The target was a DUF4248 domain-containing protein from Parabacteroides, possibly one domain of a longer chain. The binding site combined aromatic and charged residues on its helices with neighbouring loops and both chain ends.

Target sequence: MKPTTYSMKELSAMYFPHSSIRSAGVQLKRWFVYNKPLMQALTDAGYYNGQKILTPKQVTLVFDYLGEP

Starting antibody Fv: VH: QVQLQESGPGLVAPSQSLSITCTVSGFDRELSSVNWVRQPPGKGLEWLGMISRYGRKYYNSALKSRLSISKDNSKSQVFLKMNSLHTDDTARYYCARGRGNQFPYWGQGTTVTVSS VL: DIVLTQSPASLSASVGETVTITCRASGNIDIMVAWYQQKQGKSPQLLVYYADDLHDGVPSRFSGSGSGTQYSLKINSLQPDDFGSYYCQHITQIPFTFGGGTKLEIK

Modelled complex:
Amino acid sequence: MKPTTYSMKELSAMYFPHSSIRSAGVQLKRWFVYNKPLMQALTDAGYYNGQKILTPKQVTLVFDYLGEP
Amino acid sequence: QVQLQESGPGLVAPSQSLSITCTVSGFDRELSSVNWVRQPPGKGLEWLGMISRYGRKYYNSALKSRLSISKDNSKSQVFLKMNSLHTDDTARYYCARGRGNQFPYWGQGTTVTVSS
Amino acid sequence: DIVLTQSPASLSASVGETVTITCRASGNIDIMVAWYQQKQGKSPQLLVYYADDLHDGVPSRFSGSGSGTQYSLKINSLQPDDFGSYYCQHITQIPFTFGGGTKLEIK
């Protein structure tokens, strides 16, 4: 399996295709906050508040914990 | 069209182990995440665990000590093993494919009866 | 673990009626809710993603709504095929628990 980078904007649009870009981004950030195991795993992988482009490892963690969009 | 089919032992004695195979068809090149859910007779649904497309495994903490999930991508198969069976483990066992951990695709399920 | 409490546990209704089933979460689940229908002897079938998005092929007389900890499934103009059991599920974090179910019976 080859991991891929995605921006936060790209991921948000993948999860919330019927929302505006701004609303989708707010919602995805809220989901990160509510999923504490995910947030811990992301933080251990170097995620920081305001990060715009996720590393391949961070993307795999998002897809594992939130499910594939 | 994605299809899932469970294959299991039917009847198993207490204290033994259960092994169920989920065969997935309709995938392109690699398995998406697969979840295991069970339903005791006349009761509700219980999520057991999952294996992600990246091979990481996640379990219901109440059952984690007894569960093992694995997969073989080349055969499009996912495996559930449960040890130390009790009669309370009698249920219909399903595999399901997620979209955002919501399940649009379910197998027909296989009934496992744990009885002496 | 987040506990989902469905209400009512059972109800009887006639063809053509409108019914509402509720799902209350013990913690904020923020639209991370799915709804399933299960007919007797069959596998569950997904009706609603993310609180209010209908799965492909689901009739528009089904609708989902809610926010925070309170969610509902509404079925307008009940048809004979709608009788069965309904489950909500949260997807906030593992374990992805289900509600206890609502059995919908023909009156």

All structures and binding effects described here were computed, not measured. Antibody residues carry HC (heavy chain) or LC (light chain), numbered sequentially along each chain; residues without a prefix belong to the target. Each design was made from, and compared with, the best so far, called the parent.

## Design 1: HC 58 and 100

Phenylalanine went in place of HC Tyr58 in CDR-H2, which had hydrogen-bonded to target Asp64 and lain against Tyr65. Alanine went in place of HC Gly100 in CDR-H3, a backbone hydrogen-bond partner of Glu68. Predicted affinity increased greatly, and this became the parent.

HC Phe58 gave up the hydrogen bond but still touched Asp64 and Tyr65. HC Ala100 kept its backbone bond and reached Tyr15 and Trp31, while LC Tyr50 gained a bond to the Tyr15 backbone. The added methyl may have filled a gap beside the aromatic rings, though neither mutation was tested alone.

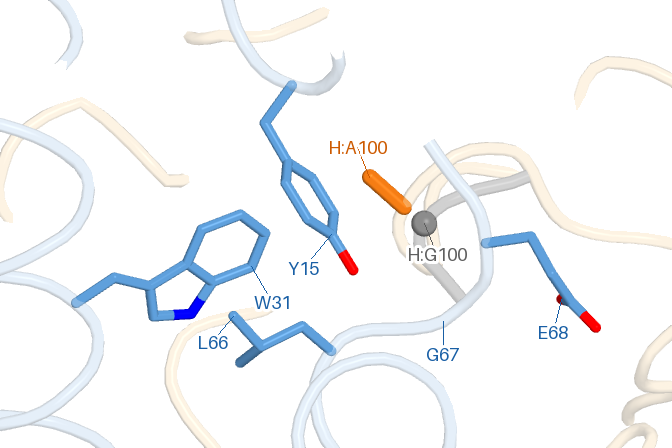
Alanine (orange) in place of HC Gly100 (gray), with target Tyr15, Trp31 and Glu68 (blue). Only one of the repeated predictions is pictured each time, with dashes for its possible hydrogen bonds; the text goes by what most predictions agree on, which may be fewer bonds.

## Design 2: HC 54 and 58

This design had arginine in place of HC Tyr54, which rested on target Pro3, Thr60 and Phe63, and tryptophan in place of HC Phe58, over Asp64 and Tyr65. It underperformed in silico and was dropped.

HC Arg54 contacted only Thr60, with a hydrogen bond, and HC Trp58 found no new partners. A third arginine in this short stretch of CDR-H2, or the bulkier ring, may have been unfavourable.

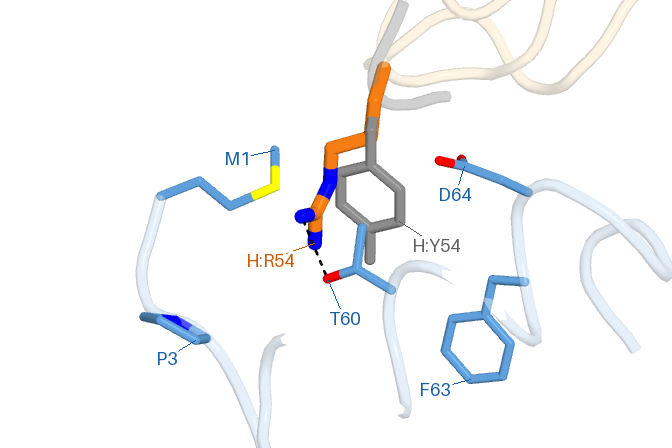
Arginine in place of HC Tyr54, near target Pro3, Thr60 and Phe63.

## Design 3: LC 91 and 93

CDR-L3 received phenylalanine in place of LC Ile91, a neighbour of target Trp31, and leucine in place of LC Gln93, which touched Asn35 and bonded to the Tyr34 backbone. Predicted binding was improved, so both mutations were carried forward.

LC Phe91 met Trp31 and LC Leu93 met Asn35. Hydrogen bonds from LC 93 and LC Thr92 disappeared, suggesting that nonpolar coverage was worth more here.

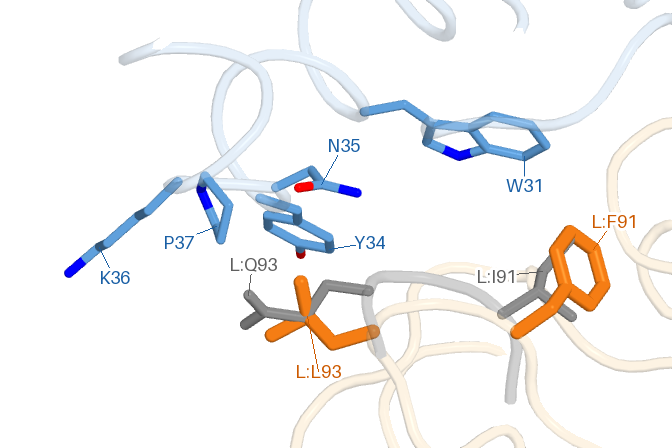
Phenylalanine in place of LC Ile91 and leucine in place of LC Gln93, with target Trp31, Tyr34 and Asn35.

## Design 4: LC 31 and 93

Glutamate was put in place of LC Ile31, which leaned on target Gln27, and phenylalanine in place of LC Leu93, beside Asn35. Predicted affinity decreased, and the parent stayed.

LC Glu31 made no lasting contact, and LC Phe93 still reached only Asn35. Trading a nonpolar contact for an unpaired charge was a plausible cost.

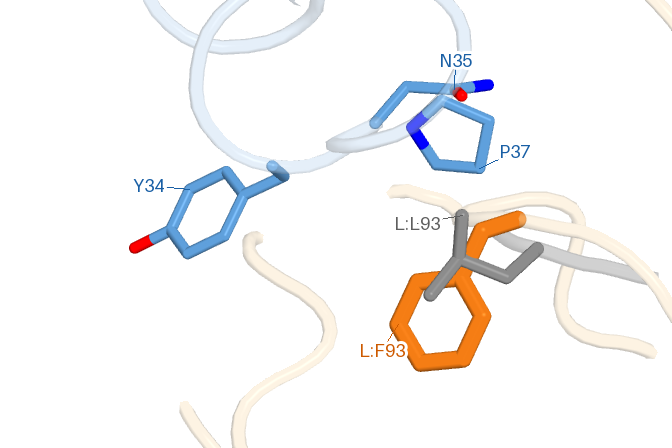
Phenylalanine in place of LC Leu93, beside target Tyr34, Asn35 and Pro37.

## Design 5: HC 56 and LC 28

Serine went in place of HC Arg56, which formed a salt bridge with target Asp64 and touched Tyr65. Arginine went in place of LC Asn28, a hydrogen-bond partner of Tyr34. Predicted binding was essentially unchanged, and neither was kept.

HC Ser56 hydrogen-bonded to Asp64, and LC Arg28 lay along Tyr34. A neutral donor could apparently stand in for the salt bridge, unless the two effects cancelled.

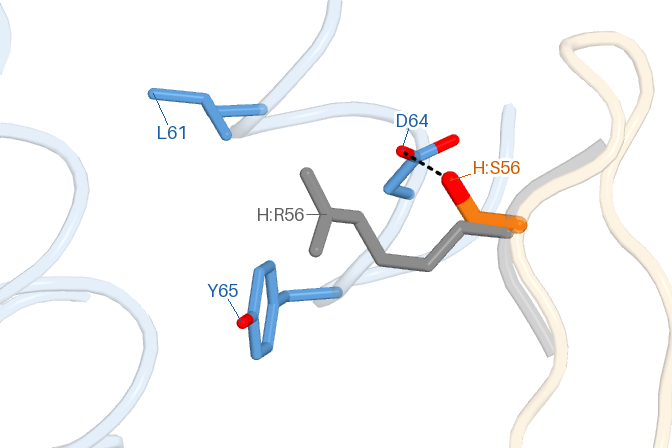
Serine in place of HC Arg56, with target Asp64 and Tyr65.

## Design 6: HC 33 and 54

The mutations were glycine in place of HC Ser33, then only grazing target Glu68, and serine in place of HC Tyr54, over Pro3, Thr60 and Phe63. The design scored about level with the parent, which was retained.

HC Gly33 had no stable contact. HC Ser54 hydrogen-bonded to Asp64, perhaps compensating for the missing ring.

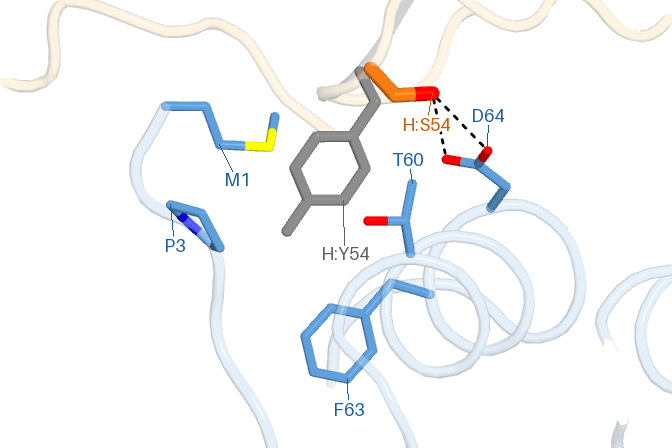
Serine in place of HC Tyr54, near target Thr60, Phe63 and Asp64.

## Design 7: HC 52 and LC 28

Aspartate was placed at HC Ser52, which hydrogen-bonded to target Asp64, together with leucine in place of LC Asn28, bonded to Tyr34. Predicted affinity fell sharply, and the design was discarded.

HC Asp52 sat close to the like-charged Glu68, LC Leu28 lost touch with the target, and the pose shifted. Repulsion was the likelier cause, since design 5 had given up the LC Asn28 bond without evident harm.

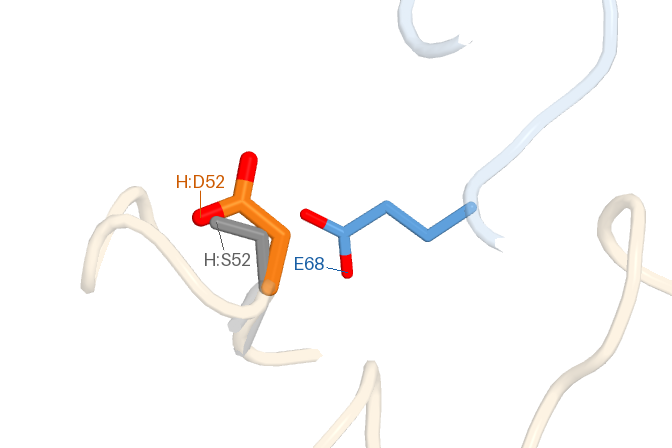
Aspartate in place of HC Ser52 near target Glu68, with the parent overlaid on the new pose.

## Design 8: HC 58 and LC 30

Tyrosine returned in place of HC Phe58, over target Asp64 and Tyr65. Isoleucine went in place of LC Asp30, which had a salt bridge to Arg30, a hydrogen bond to Gln27 and contact with Tyr34. This scored below the parent and was set aside.

HC Tyr58 only brushed its neighbours. LC Ile30 touched Trp31 and Tyr34 but could make neither polar interaction. Either the looser ring or the lost charge pair could have been responsible.

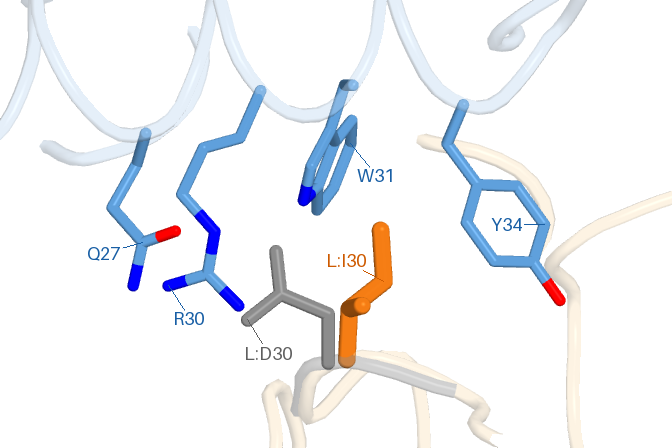
Isoleucine in place of LC Asp30, with target Gln27, Arg30, Trp31 and Tyr34.

## Design 9: HC 32 and 56

Threonine was introduced in place of HC Ser32, in faint contact with target Glu68, and phenylalanine in place of HC Arg56, the salt-bridge partner of Asp64. Predicted binding was strongly reduced; the parent stood.

HC Thr32 made no steady contact, and HC Phe56 touched only Tyr65. Unlike serine, phenylalanine offered Asp64 no hydrogen bond, which probably mattered.

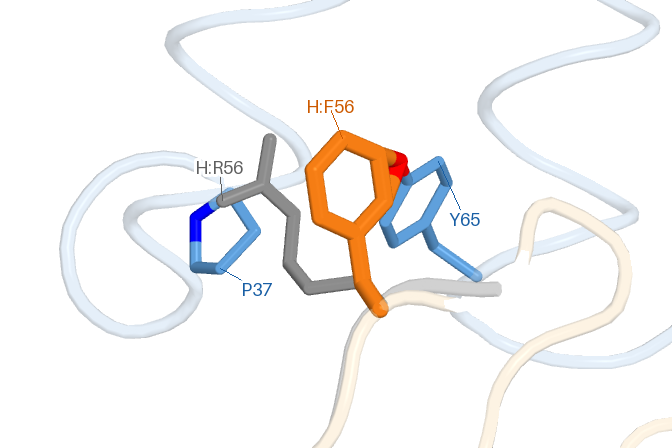
Phenylalanine in place of HC Arg56 near target Pro37 and Tyr65, with the parent overlaid on the new pose.

## Design 10: HC 32 and 54

Threonine in place of HC Ser32, at the edge of target Glu68, was now paired with serine in place of HC Tyr54, over Pro3, Thr60 and Phe63. Predicted affinity hardly moved, and the parent was kept.

HC Thr32 skimmed Glu68, and HC Ser54 again bonded to Asp64. With the threonine tolerated, HC Phe56 became the likely source of the loss in design 9.

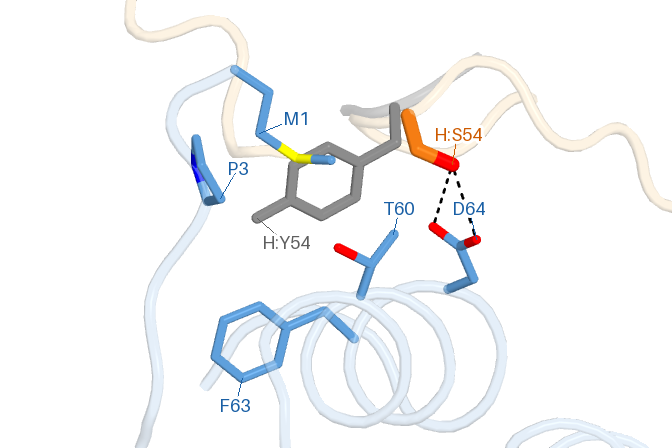
Serine in place of HC Tyr54, with target Pro3, Thr60, Phe63 and Asp64.

## Design 11: LC 32 and 92

Phenylalanine went in place of LC Met32, which lay against target Trp31, and leucine in place of LC Thr92, which scarcely reached Asn35. The design outperformed the parent in silico and replaced it.

LC Phe32 spanned Phe16 and Trp31. LC Leu92 covered Tyr34 and made backbone hydrogen bonds with Trp31 and Asn35. Fuller enclosure of the aromatic patch seemed to outweigh the loss of the bond between LC Asp30 and Gln27.

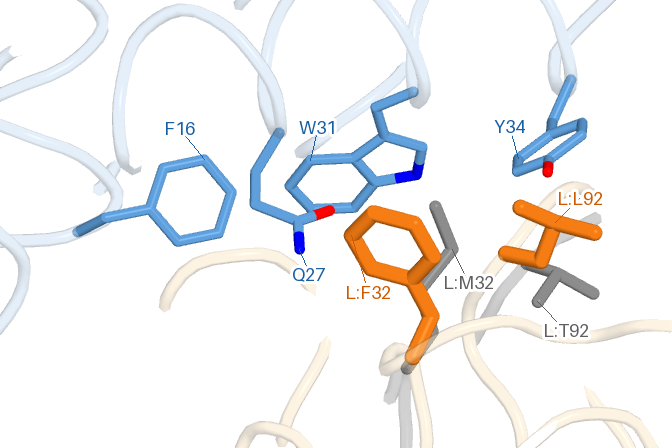
Phenylalanine in place of LC Met32 and leucine in place of LC Thr92, with target Phe16, Trp31 and Tyr34.

## Design 12: HC 30 and 54

Serine was used in place of both HC Glu30, bonded to the backbone of target Met1, and HC Tyr54, over Pro3, Thr60 and Phe63. Predicted binding stayed much the same, and neither mutation was adopted.

HC Ser30 left the target, while HC Ser54 found Asp64 once more. The bond to the target's N-terminus appeared dispensable.

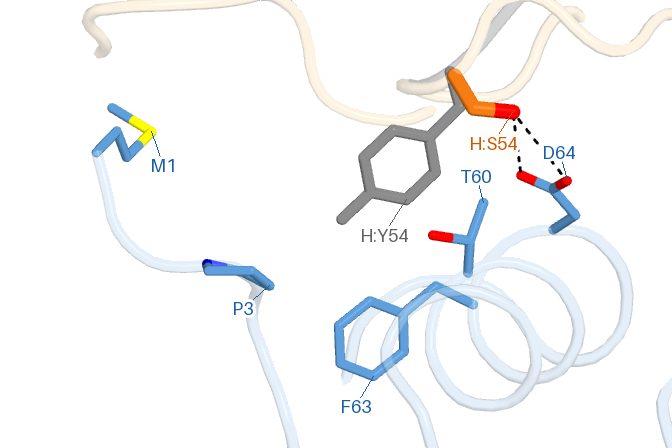
Serine in place of HC Tyr54, among target Met1, Pro3, Thr60 and Asp64.

## Design 13: HC 56 and LC 92

Tyrosine went in place of HC Arg56, paired with target Asp64. Threonine returned in place of LC Leu92, which engaged Trp31, Tyr34 and Asn35. The result scored far below the parent and was dropped.

HC Tyr56 merely grazed Tyr65, and LC Thr92 lost the backbone bonds, keeping only faint contact with Trp31 and Tyr34. Both halves of the interface loosened, so each mutation may have contributed.

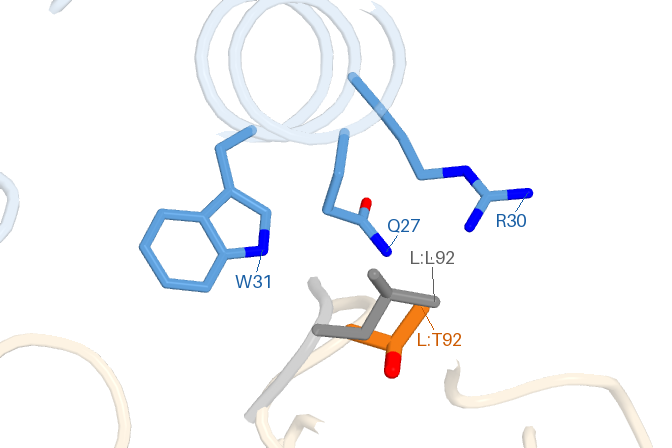
Threonine in place of LC Leu92 near target Gln27, Arg30 and Trp31, with the parent overlaid on the new pose.

## Design 14: LC 50 and 91

Phenylalanine was put in place of LC Tyr50 in CDR-L2, which bonded to the target's Tyr15 backbone and touched Tyr15, Phe16 and Trp31. Tyrosine went in place of LC Phe91, against Trp31. Predicted affinity was about the same, leaving the parent in place.

LC Phe50 lost Tyr15 but held Phe16 and Trp31, and LC Tyr91 stayed on Trp31. The rings seemed to matter more than the hydroxyls.

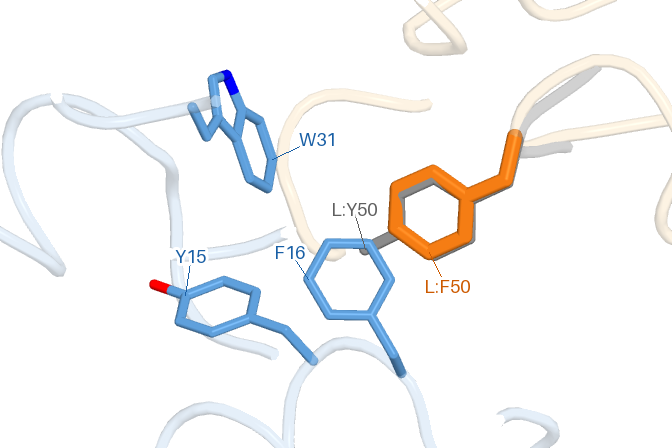
Phenylalanine in place of LC Tyr50, with target Tyr15, Phe16 and Trp31.

## Design 15: HC 101 and LC 49

This design carried serine in place of HC Asn101, bonded to the backbone of target Tyr65 and Leu66, and phenylalanine in place of framework residue LC Tyr49, bonded to His18. It matched the parent in silico and was not taken forward.

HC Ser101 bonded to the Leu66 backbone through both side chain and main chain, and LC Phe49 rested against His18. These substitute contacts were apparently sufficient.

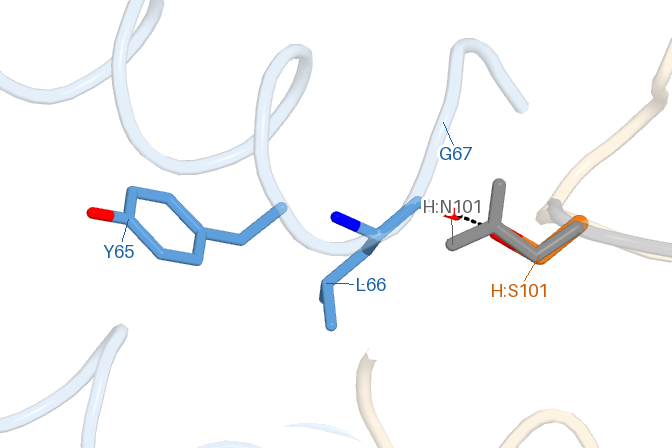
Serine in place of HC Asn101, beside target Tyr65, Leu66 and Gly67.

## Design 16: HC 54 and 58

Leucine went in place of HC Tyr54, over target Pro3, Thr60 and Phe63, and histidine in place of HC Phe58, over Asp64 and Tyr65. Predicted binding showed no clear change, and the parent remained.

HC Leu54 touched only Thr60, and HC His58 just brushed Asp64. The contacts did not explain this tolerance, but it suggested that neither original ring was essential.

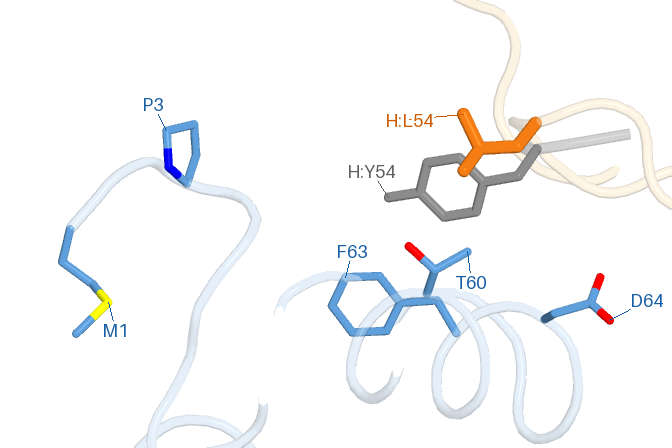
Leucine in place of HC Tyr54, near target Pro3, Thr60 and Phe63.

## Design 17: HC 30 and LC 92

Leucine was set in place of HC Glu30, bonded to target Met1, and phenylalanine in place of LC Leu92, which engaged Trp31, Tyr34 and Asn35. Predicted affinity decreased, and the design was not kept.

HC Leu30 made no contact. LC Phe92 kept the backbone bonds and pressed on Trp31 and Tyr34, but LC Asp30 lost Tyr34 and LC Tyr50 lost Trp31. Since serine had been tolerated at HC 30, crowding by the new ring was the more plausible cause.

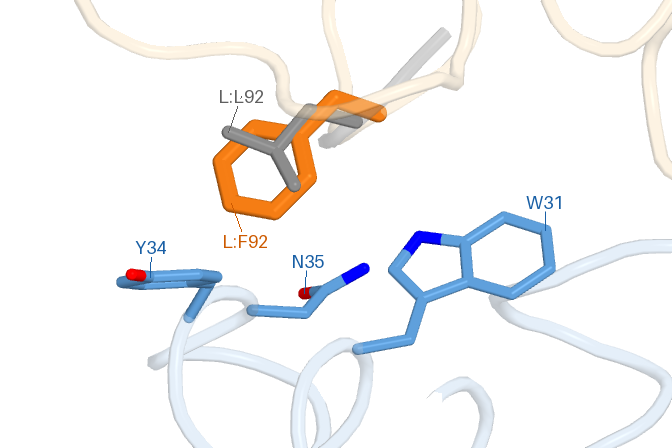
Phenylalanine in place of LC Leu92, with target Trp31, Tyr34 and Asn35.

## The resulting antibody

Design 11 was the best overall, with a confidently modelled interface and predicted binding far better than at the start. It carried HC Phe58 and Ala100, and LC Phe32, Phe91, Leu92 and Leu93.

Final sequence: VH: QVQLQESGPGLVAPSQSLSITCTVSGFDRELSSVNWVRQPPGKGLEWLGMISRYGRKFYNSALKSRLSISKDNSKSQVFLKMNSLHTDDTARYYCARGRANQFPYWGQGTTVTVSS VL: DIVLTQSPASLSASVGETVTITCRASGNIDIFVAWYQQKQGKSPQLLVYYADDLHDGVPSRFSGSGSGTQYSLKINSLQPDDFGSYYCQHFLLIPFTFGGGTKLEIK

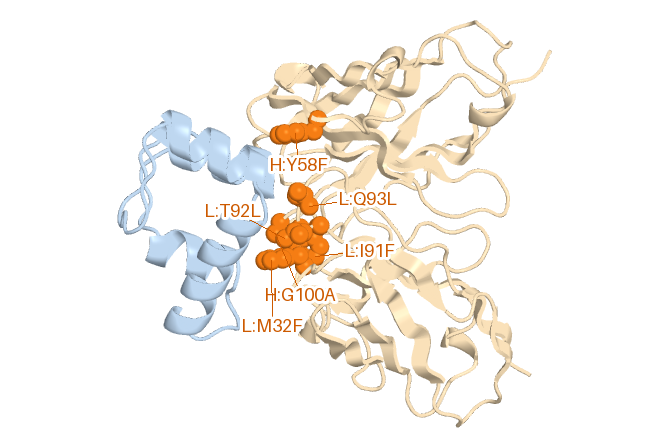
The final complex, with the target pale blue, the antibody pale orange and side chains that differ from the start as orange spheres.

## What this target wants

The predictions favoured nonpolar coverage of target Tyr15, Phe16, Trp31 and Tyr34: aromatic rings at LC 32, 50 and 91, alanine at HC 100, and leucine at LC 92 and neighbouring LC 93. Because mutations came in pairs, individual credit remained uncertain.

Around the acidic Asp64 and Glu68, they favoured donors and positive charge: serine at HC 52, arginine at HC 53, and arginine or serine at HC 56. The best design also retained backbone bonds from CDR-H3 to the target's C-terminal stretch, and LC Asp30 opposite Arg30. HC 54 accepted tyrosine, serine or leucine, and HC 58 phenylalanine or histidine.

The predictions argued most strongly against an acid at HC 52 and aromatic rings at HC 56. More tentatively, they disfavoured an acid at LC 31, removing the charge at LC 30, and threonine or phenylalanine instead of leucine at LC 92.